Mutating a minibinder against a Hymenobacter YceI-like protein

The target was the lipid/polyisoprenoid-binding YceI-like domain-containing protein from Hymenobacter.

Target sequence: MKHCYSWLCMALLLGVSSSASAQRYSTRTGSVSFFSVSIMEDIEAKTNQGAALLDMQTTQVAFAIPIRSFEFKRTLMQEHFNENYMESDRFPKATFKGRVTNLNVDQLHKGGAQRVNVEGDLTMHGVTRRVQTTGSLEIASGRLLVHTLFSVAPADYAIDVPLLVREHIGKVVTIRVSMACDPISPVTLAQP

Starting binder sequence: MSRREFERRVFELFRRFVNGEITLAEAEAAVAALGGGEDPLDALMDAIDDYVDAQRRQEEEQQ

The predicted pose of the binder on its target:
């Protein structure tokens, strides 16, 4: 007697997510830091609560960070940042909405880092300014790696820095963004 | 509109976005038009979190 029946009786439904075809990526743990070099003291703050949603088909991107998520080494500076400079009760988030230009999506899926241009609207402290910068995109181990480095002037966003503090903060702040984004699988199930 | 109904409509917009039927900008605009008061990106990210959690539970049940 042969055991021939097992392959005829069972069709196992395998829930397979096809990340190889992913066109959309997201994260809630994006890293953002900023620093300003001054004559007397460097100022640095960082967060890992950056939220991003990226669509590689249309090259559209959206990004937000809670201002209160920035951590400073000095608690008093953190309090001043939130209460006096950013007014985080009134303006709780920095947001960016834009697109990646000169992206070769087919090359991105083959691997290797791509240098890209990023442009869009950065809103901070209730003020919106157009930003253009460069960055890099790479798919590694199924995740989209994003890196950018750019500068802003607090005065462009109506951020009032008292005269005494200005000598420590400087006129331009450098912002570094580093994110590892997960693919979003196509939806095939109804929401319960 | 109730919170449950708002969340259901946001999930449908998220589904259309992920499946390529609408763009990110269109999804954000449509969420804003629902009038729920929540930021469109936050609402879409909440839908993503719910979807990922549901997928993980389904995978665990299949083991």
């Amino acid at each position: 007697m042969k055991h021939c029946y097992s392959w005829l009786c069972m069709a196992l439904l395998l829930g397979v997510s096809s990340s190889a075809s992913a066109q959309r990526y997201s994260t809630r743990t994006g890293s953002v830091s900023f620093f300003s070099v001054s004559i007397m003291e460097d100022i640095e703050a960082k967060t890992n609560q950056g939220a991003a949603l990226l669509d590689m088909q249309t090259t559209q991107v959206a990004f937000a960070i809670p201002i209160r998520s920035f951590e400073f080494k000095r608690t008093l500076m953190q309090e001043h940042f939130n209460e006096n400079y950013m007014e985080s009760d009134r303006f709780p988030k920095a947001t960016f909405k834009g697109r990646v230009t000169n992206l070769n999506v087919d090359q991105l899926h083959k691997g290797g880092a791509q240098r890209v241009n990023v442009e869009g609207d950065l809103t901070m402290h209730g003020v919106t300014r157009r930003v253009q910068t460069t960055g890099s995109l790479e798919i590694a181990s199924g995740r989209l790696l994003v890196h950018t480095l750019f500068s802003v002037a607090p005065a462009d966003y109506a951020i009032d820095v008292p005269l005494l503090v200005r000598e420590h903060i400087g006129k331009v702040v450098t912002i570094r963004v580093s994110m590892a984004c997960d693919p979003i699988s196509p939806v095939t199930l109804a929401q319960p | 509109m109730s919170r449950r109904e708002f969340e259901r409509r946001v999930f449908e917009l998220f589904r259309r976005f992920v499946n390529g039927e609408i763009t990110l900008a269109e999804a954000e605009a449509a969420v804003a038009a629902l009038g729920g008061g929540e930021d469109p990106l936050d609402a879409l990210m909440d839908a993503i979190d719910d979807y990922v959690d549901a997928q993980r539970r389904q995978e665990e049940e299949q083991q």

Every structure and binding outcome described here was computed, not measured.

1. The first variant changed binder N to L at position 19, L to S at 24, M to W at 45 and Y to M at 51. N19 and Y51 had hydrogen-bonded to the backbone of the target's S185–V187 loop, L24 had lain against target L53 and Q60–A62, and M45 against target S26 and R28. Predicted affinity was far lower than for the starting design, the first incumbent. No reliable pose emerged, and no single mutation could be blamed.

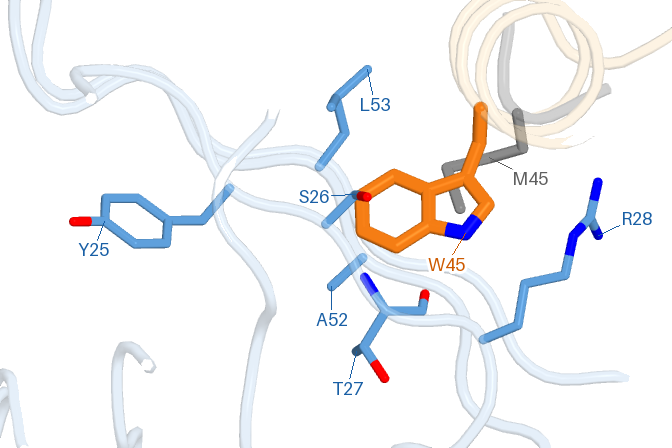
M to W at position 45, overlaid on the earlier pose near target S26 and R28, with the old side chain gray, the new one orange and target residues blue. Only one of the repeated predictions is pictured each time, with dashes for its possible hydrogen bonds; some don't hold up in repeat predictions, and the text doesn't count them.

2. The mutations were F to D at position 17, D to E at 42, M to F at 45 and Q to S at 55. F17 had packed against target R24, L53 and D55, and D42 had paired with target K93. M45 had met target S26 and R28, while Q55 only grazed target S185. Predicted binding was much weaker, with no dependable pose. Placing an acid near target D55 may have contributed.

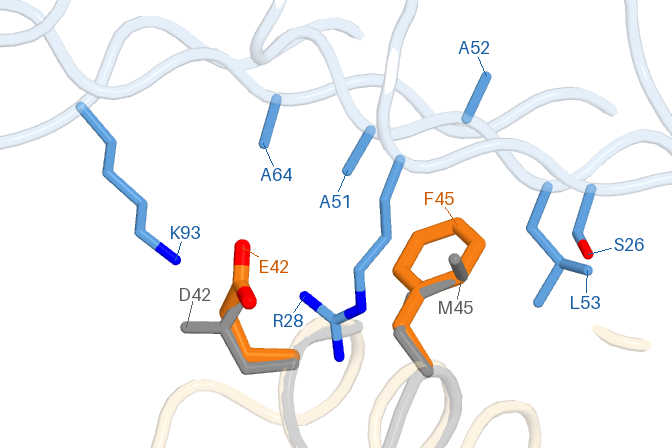
M to F at 45 and D to E at 42, overlaid on the earlier pose with target S26, R28 and K93.

3. Next came F to L at position 11, N to R at 19, L to M at 41 and D to T at 49. The old residues had contacted, respectively, target Q191, the V187 backbone, the L53/A62/F63 patch and R28. Predicted binding was essentially unchanged. The binder shifted, M41 met target A62 and K97, and the other new residues made little contact. Fresh packing by binder F14 and M45 perhaps offset the losses, which included a salt bridge to target R28.

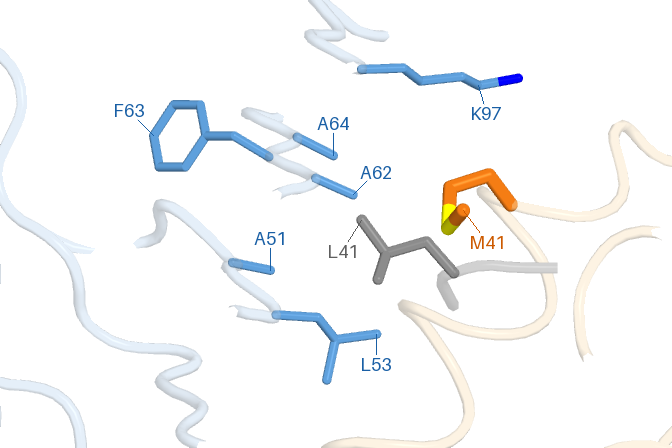
L to M at 41, with target L53, A62, F63 and K97.

4. G to N at position 20 altered a binder loop residue that had just brushed target R24. The modelled interaction got far weaker. N20 hydrogen-bonded to that arginine and binder Y51 reached target L189, but Y51 left target S185 and binder L44 left target L53. Glycine permits backbone angles that other residues resist, so the loop may have needed that freedom.

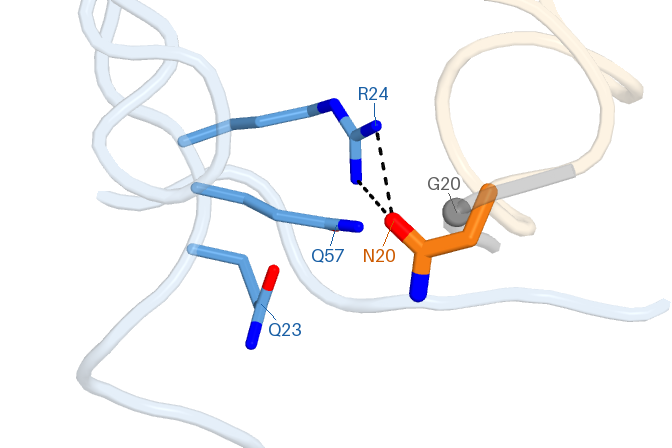
G to N at 20, with target Q23, R24 and Q57.

5. N to Q at position 19 lengthened the helix 1 amide that had hydrogen-bonded to the target V187 backbone. This was predicted to weaken binding greatly. The complex could not be modelled confidently, leaving no contacts to explain so large an effect.

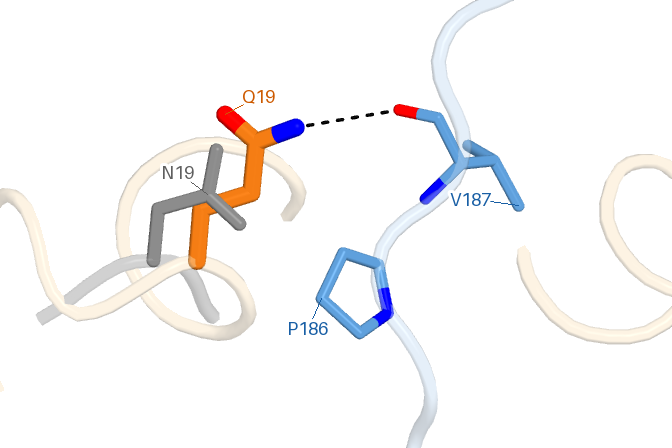
N to Q at 19, with target P186 and V187.

6. L to F at position 41 replaced a helix 3 residue that had rested on target L53, A62 and F63. Predicted affinity was far higher, and this variant became the incumbent. F41 covered target A51, A52, A62, F63 and A64, and binder Y51 gained target I184, although some packing elsewhere was lost. Small alanines leave room on a strand surface, which the broad ring probably filled better than leucine.

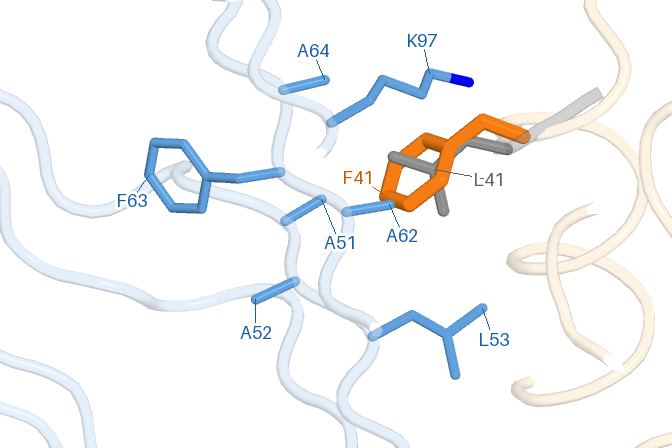
L to F at 41, with target A51–L53 and A62–A64.

7. E to M at position 28 removed the charge from a helix 2 residue that had packed and formed a salt bridge with target K97. Predicted binding stayed about level, and the incumbent was kept. M28 still lay against the lysine, and binder L24 regained target V61. Nonpolar contact apparently served as well as the ion pair.

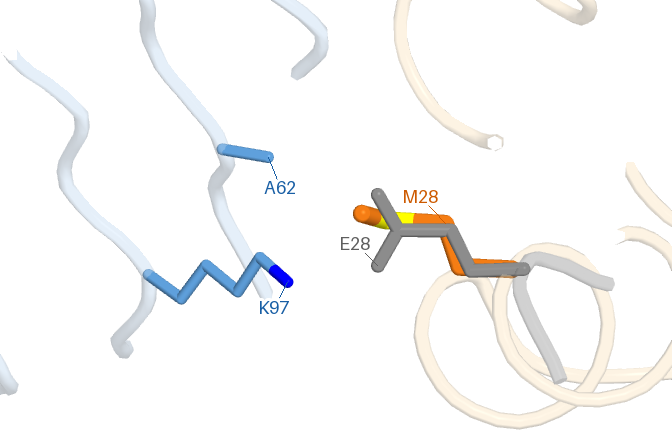
E to M at 28, with target A62 and K97.

8. This variant combined A to G at position 25, D to E at 39, F to R at 41 and Y to F at 51. The A25 backbone had bonded to target Q60, D39 had paired with target K93, F41 had covered the alanine-rich patch, and Y51 had bonded to the target S185 and P186 backbone. Predicted binding was sharply reduced, and no trustworthy pose was found. A charge on the nonpolar patch and the missing tyrosine hydroxyl were both plausible causes.

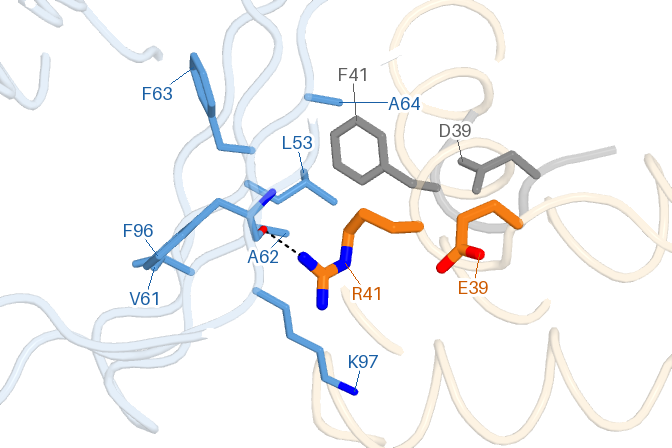
F to R at 41 and D to E at 39, with target L53, A62–A64 and K97.

9. The binder received V to T at position 18, L to K at 24, F to Y at 41 and Y to R at 51. V18 had packed on target I184 and P186, L24 on L53 and Q60, F41 on the alanine-rich patch, and Y51 on I184, S185 and V187. Predicted affinity was much lower, and the pose was uncertain. Each mutation made a packing residue more polar, which may have been collectively costly.

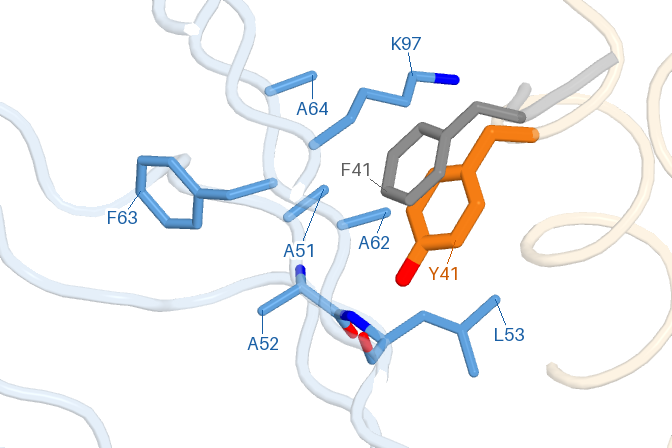
F to Y at 41, overlaid on the earlier pose with target A51–L53 and A62–A64.

10. D to E at position 49 extended a helix 3 acid that had both packed and paired with target R28. The modelled interaction got weaker. E49 kept the salt bridge but not the packing, while binder V18 gained packing on target R24. The longer acid perhaps fitted less well, though the neutral result of variant 3, with threonine here, left that explanation uncertain.

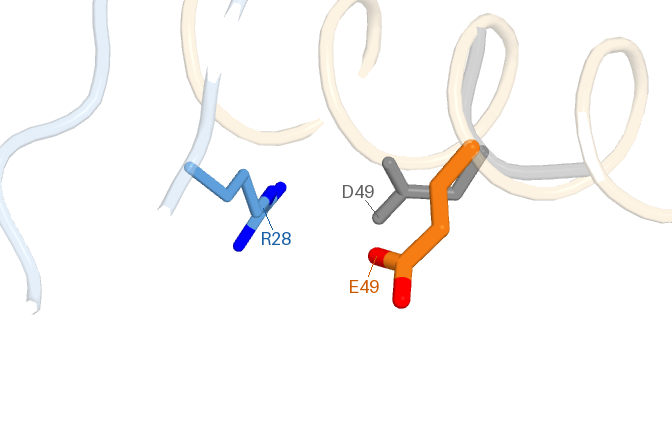
D to E at 49, with target R28.

11. The mutations were N to D at position 19, E to A at 28, Q to N at 55 and Q to E at 58. N19 had bonded to the target V187 backbone and E28 had paired with target K97, whereas Q55 and Q58 had made little or no contact. Together they were predicted to weaken binding severely. No credible pose was obtained. Aspartate cannot donate a hydrogen bond as asparagine does, one possible factor.

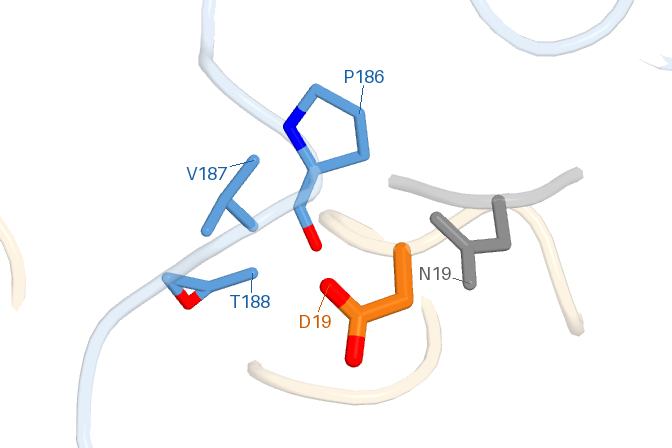
N to D at 19, with target P186–T188.

12. Another variant carried F to K at position 14, L to A at 24, D to S at 46 and I to M at 48. F14, L24 and I48 had between them covered target residues including L53, I184 and V187, and D46 had paired with target R28. Predicted binding was far weaker, without a reliable pose. Losing hydrophobic bulk and a salt bridge together was a likely cause.

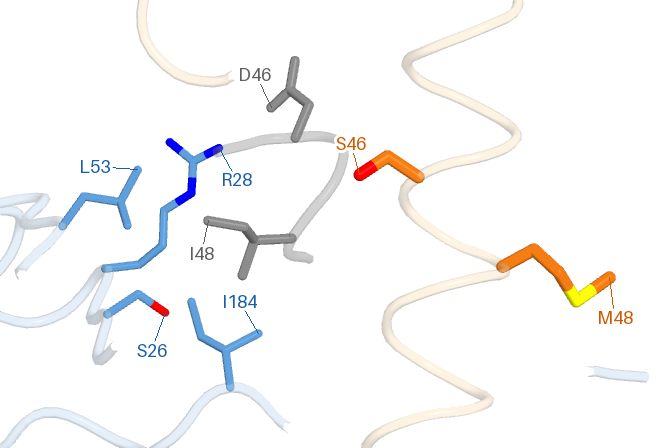
I to M at 48 and D to S at 46, overlaid on the earlier pose with target R28, L53 and I184.

13. N to Q at position 19 was combined with E to M at 28, I to L at 48 and Q to V at 55. N19 had bonded to target V187, E28 had paired with K97, I48 had touched S26, L53 and I184, and Q55 had grazed S185. Predicted binding was improved, making this the incumbent. Q19 retained the backbone bond, M28 lay on target K97, L48 on I184 and V55 on V187. Binder F11 also reached target L189, though F14 and R15 left target V187. Rearranged packing along this nonpolar loop may have helped, but no mutation could be credited alone. Q19 had fared badly in variant 5, so its effect seemed to depend on context.

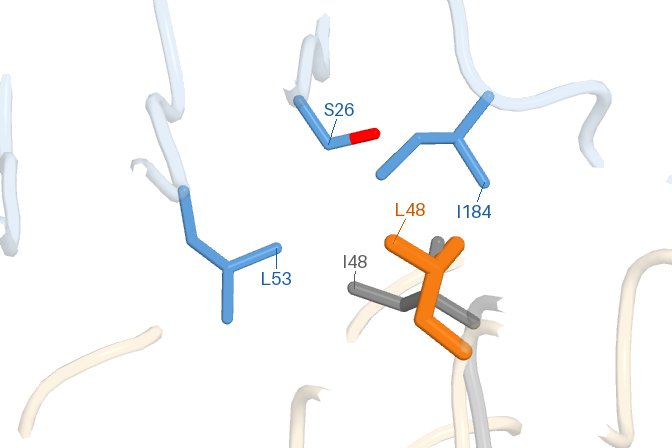
I to L at 48, with target S26, L53 and I184.

14. F to Y at position 11 added a hydroxyl to a helix 1 ring that had rested on target L189. Predicted affinity hardly moved, and the incumbent stood. Y11 only skimmed the leucine, suggesting that this contact mattered little.

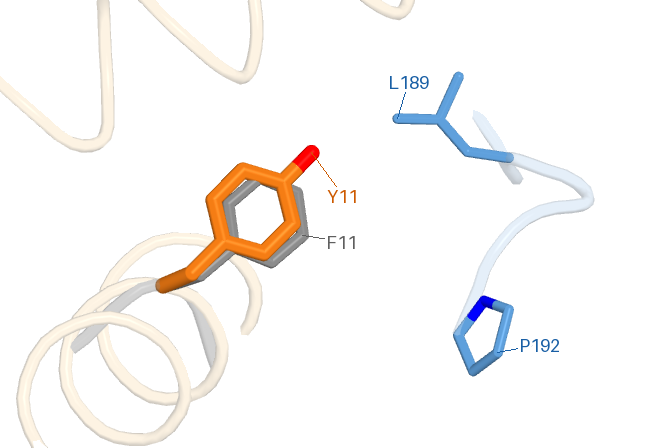
F to Y at 11, with target L189 and P192.

15. The changes were T to D at position 23, L to K at 44, M to L at 45 and V to I at 55. T23 had touched target T58, L44 had grazed L53, M45 had packed on R28 and L53, and V55 on V187. The modelled interaction got much weaker, and no pose was convincing. A lysine near hydrophobic target L53 may have been unfavorable, but was not tested alone.

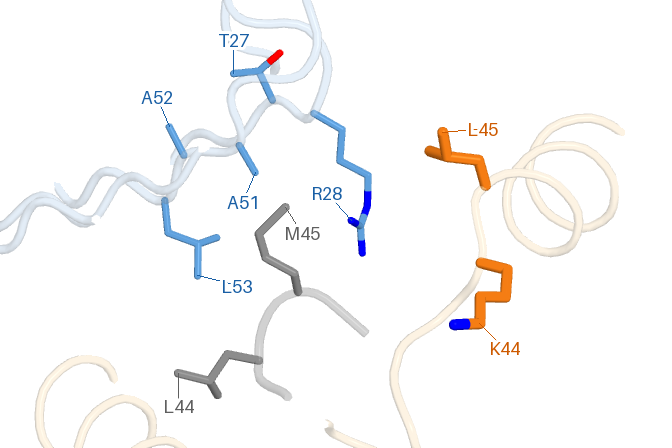
M to L at 45 and L to K at 44, overlaid on the earlier pose with target R28 and L53.

16. F to Y at position 17 modified a helix 1 residue that had packed against target R24 and D55, its backbone bonding to R24. Predicted binding was effectively unchanged, so the incumbent remained. Y17 made the same contacts, and these polar neighbors presumably tolerated a hydroxyl.

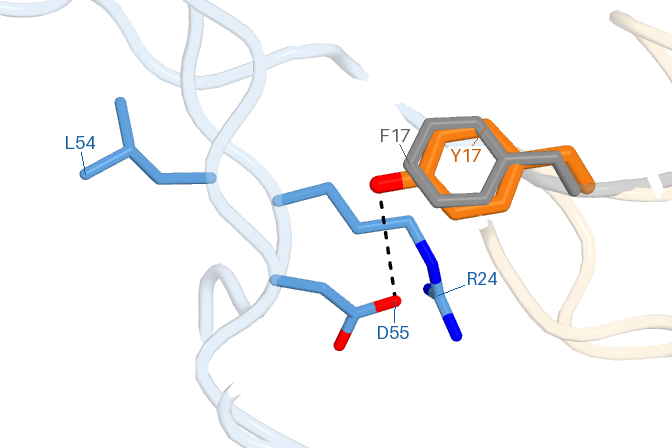
F to Y at 17, with target R24 and D55.

17. This variant had Q to N at position 19, D to N at 42, L to I at 48 and Q to H at 58. Q19 had bonded to target V187, D42 had paired with K93, L48 had packed on I184, and Q58 had bonded to the T188 and A190 backbone. Predicted binding was greatly reduced. N19 kept its bond and I48 moved to target L53. N42 lost the salt bridge and H58 the backbone bonds, while binder F11 and A54 left target L189. The lost polar links may have loosened the interface, though their separate effects were unknown.

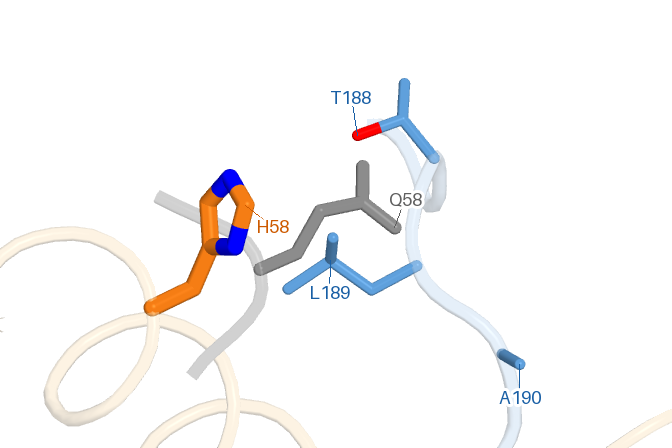
Q to H at 58, with target T188–A190.

Variant 13 was the best overall, with a confidently modelled interface and far higher predicted affinity than the start. It carried Q19, M28, F41, L48 and V55.

Final binder sequence: MSRREFERRVFELFRRFVQGEITLAEAMAAVAALGGGEDPFDALMDALDDYVDAVRRQEEEQQ

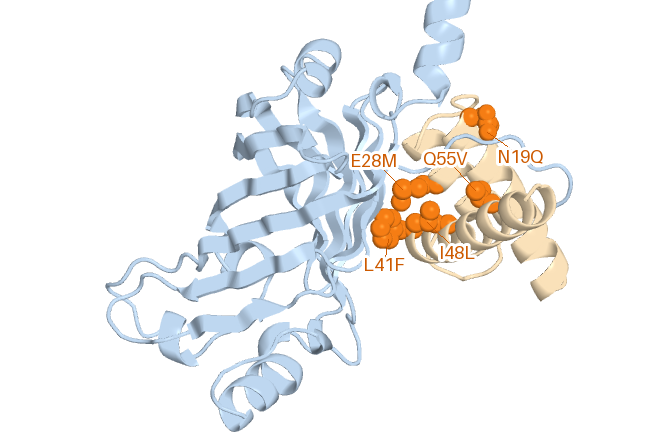
The final complex, with the target pale blue, the binder pale orange and side chains that differ from the start as orange spheres.

The predictions favor, most clearly, phenylalanine at binder position 41, covering target A51–L53 and A62–A64, with L24 and M45 packing nearby. Along the target's I184–A190 loop, they favor nonpolar side chains at binder positions 14, 18, 48 and 55, with Q19, Y51 and Q58 hydrogen-bonding to its backbone. Aspartates at 42, 46 and 49 complement target K93 and R28. Much of this rests on modelled contacts and combined mutations. Positions 11 and 17 accept either F or Y, and 28 either E or M. The predictions argue against asparagine for glycine at 20, glutamate at 49 and, less directly, charged residues at the hydrophobic packing positions.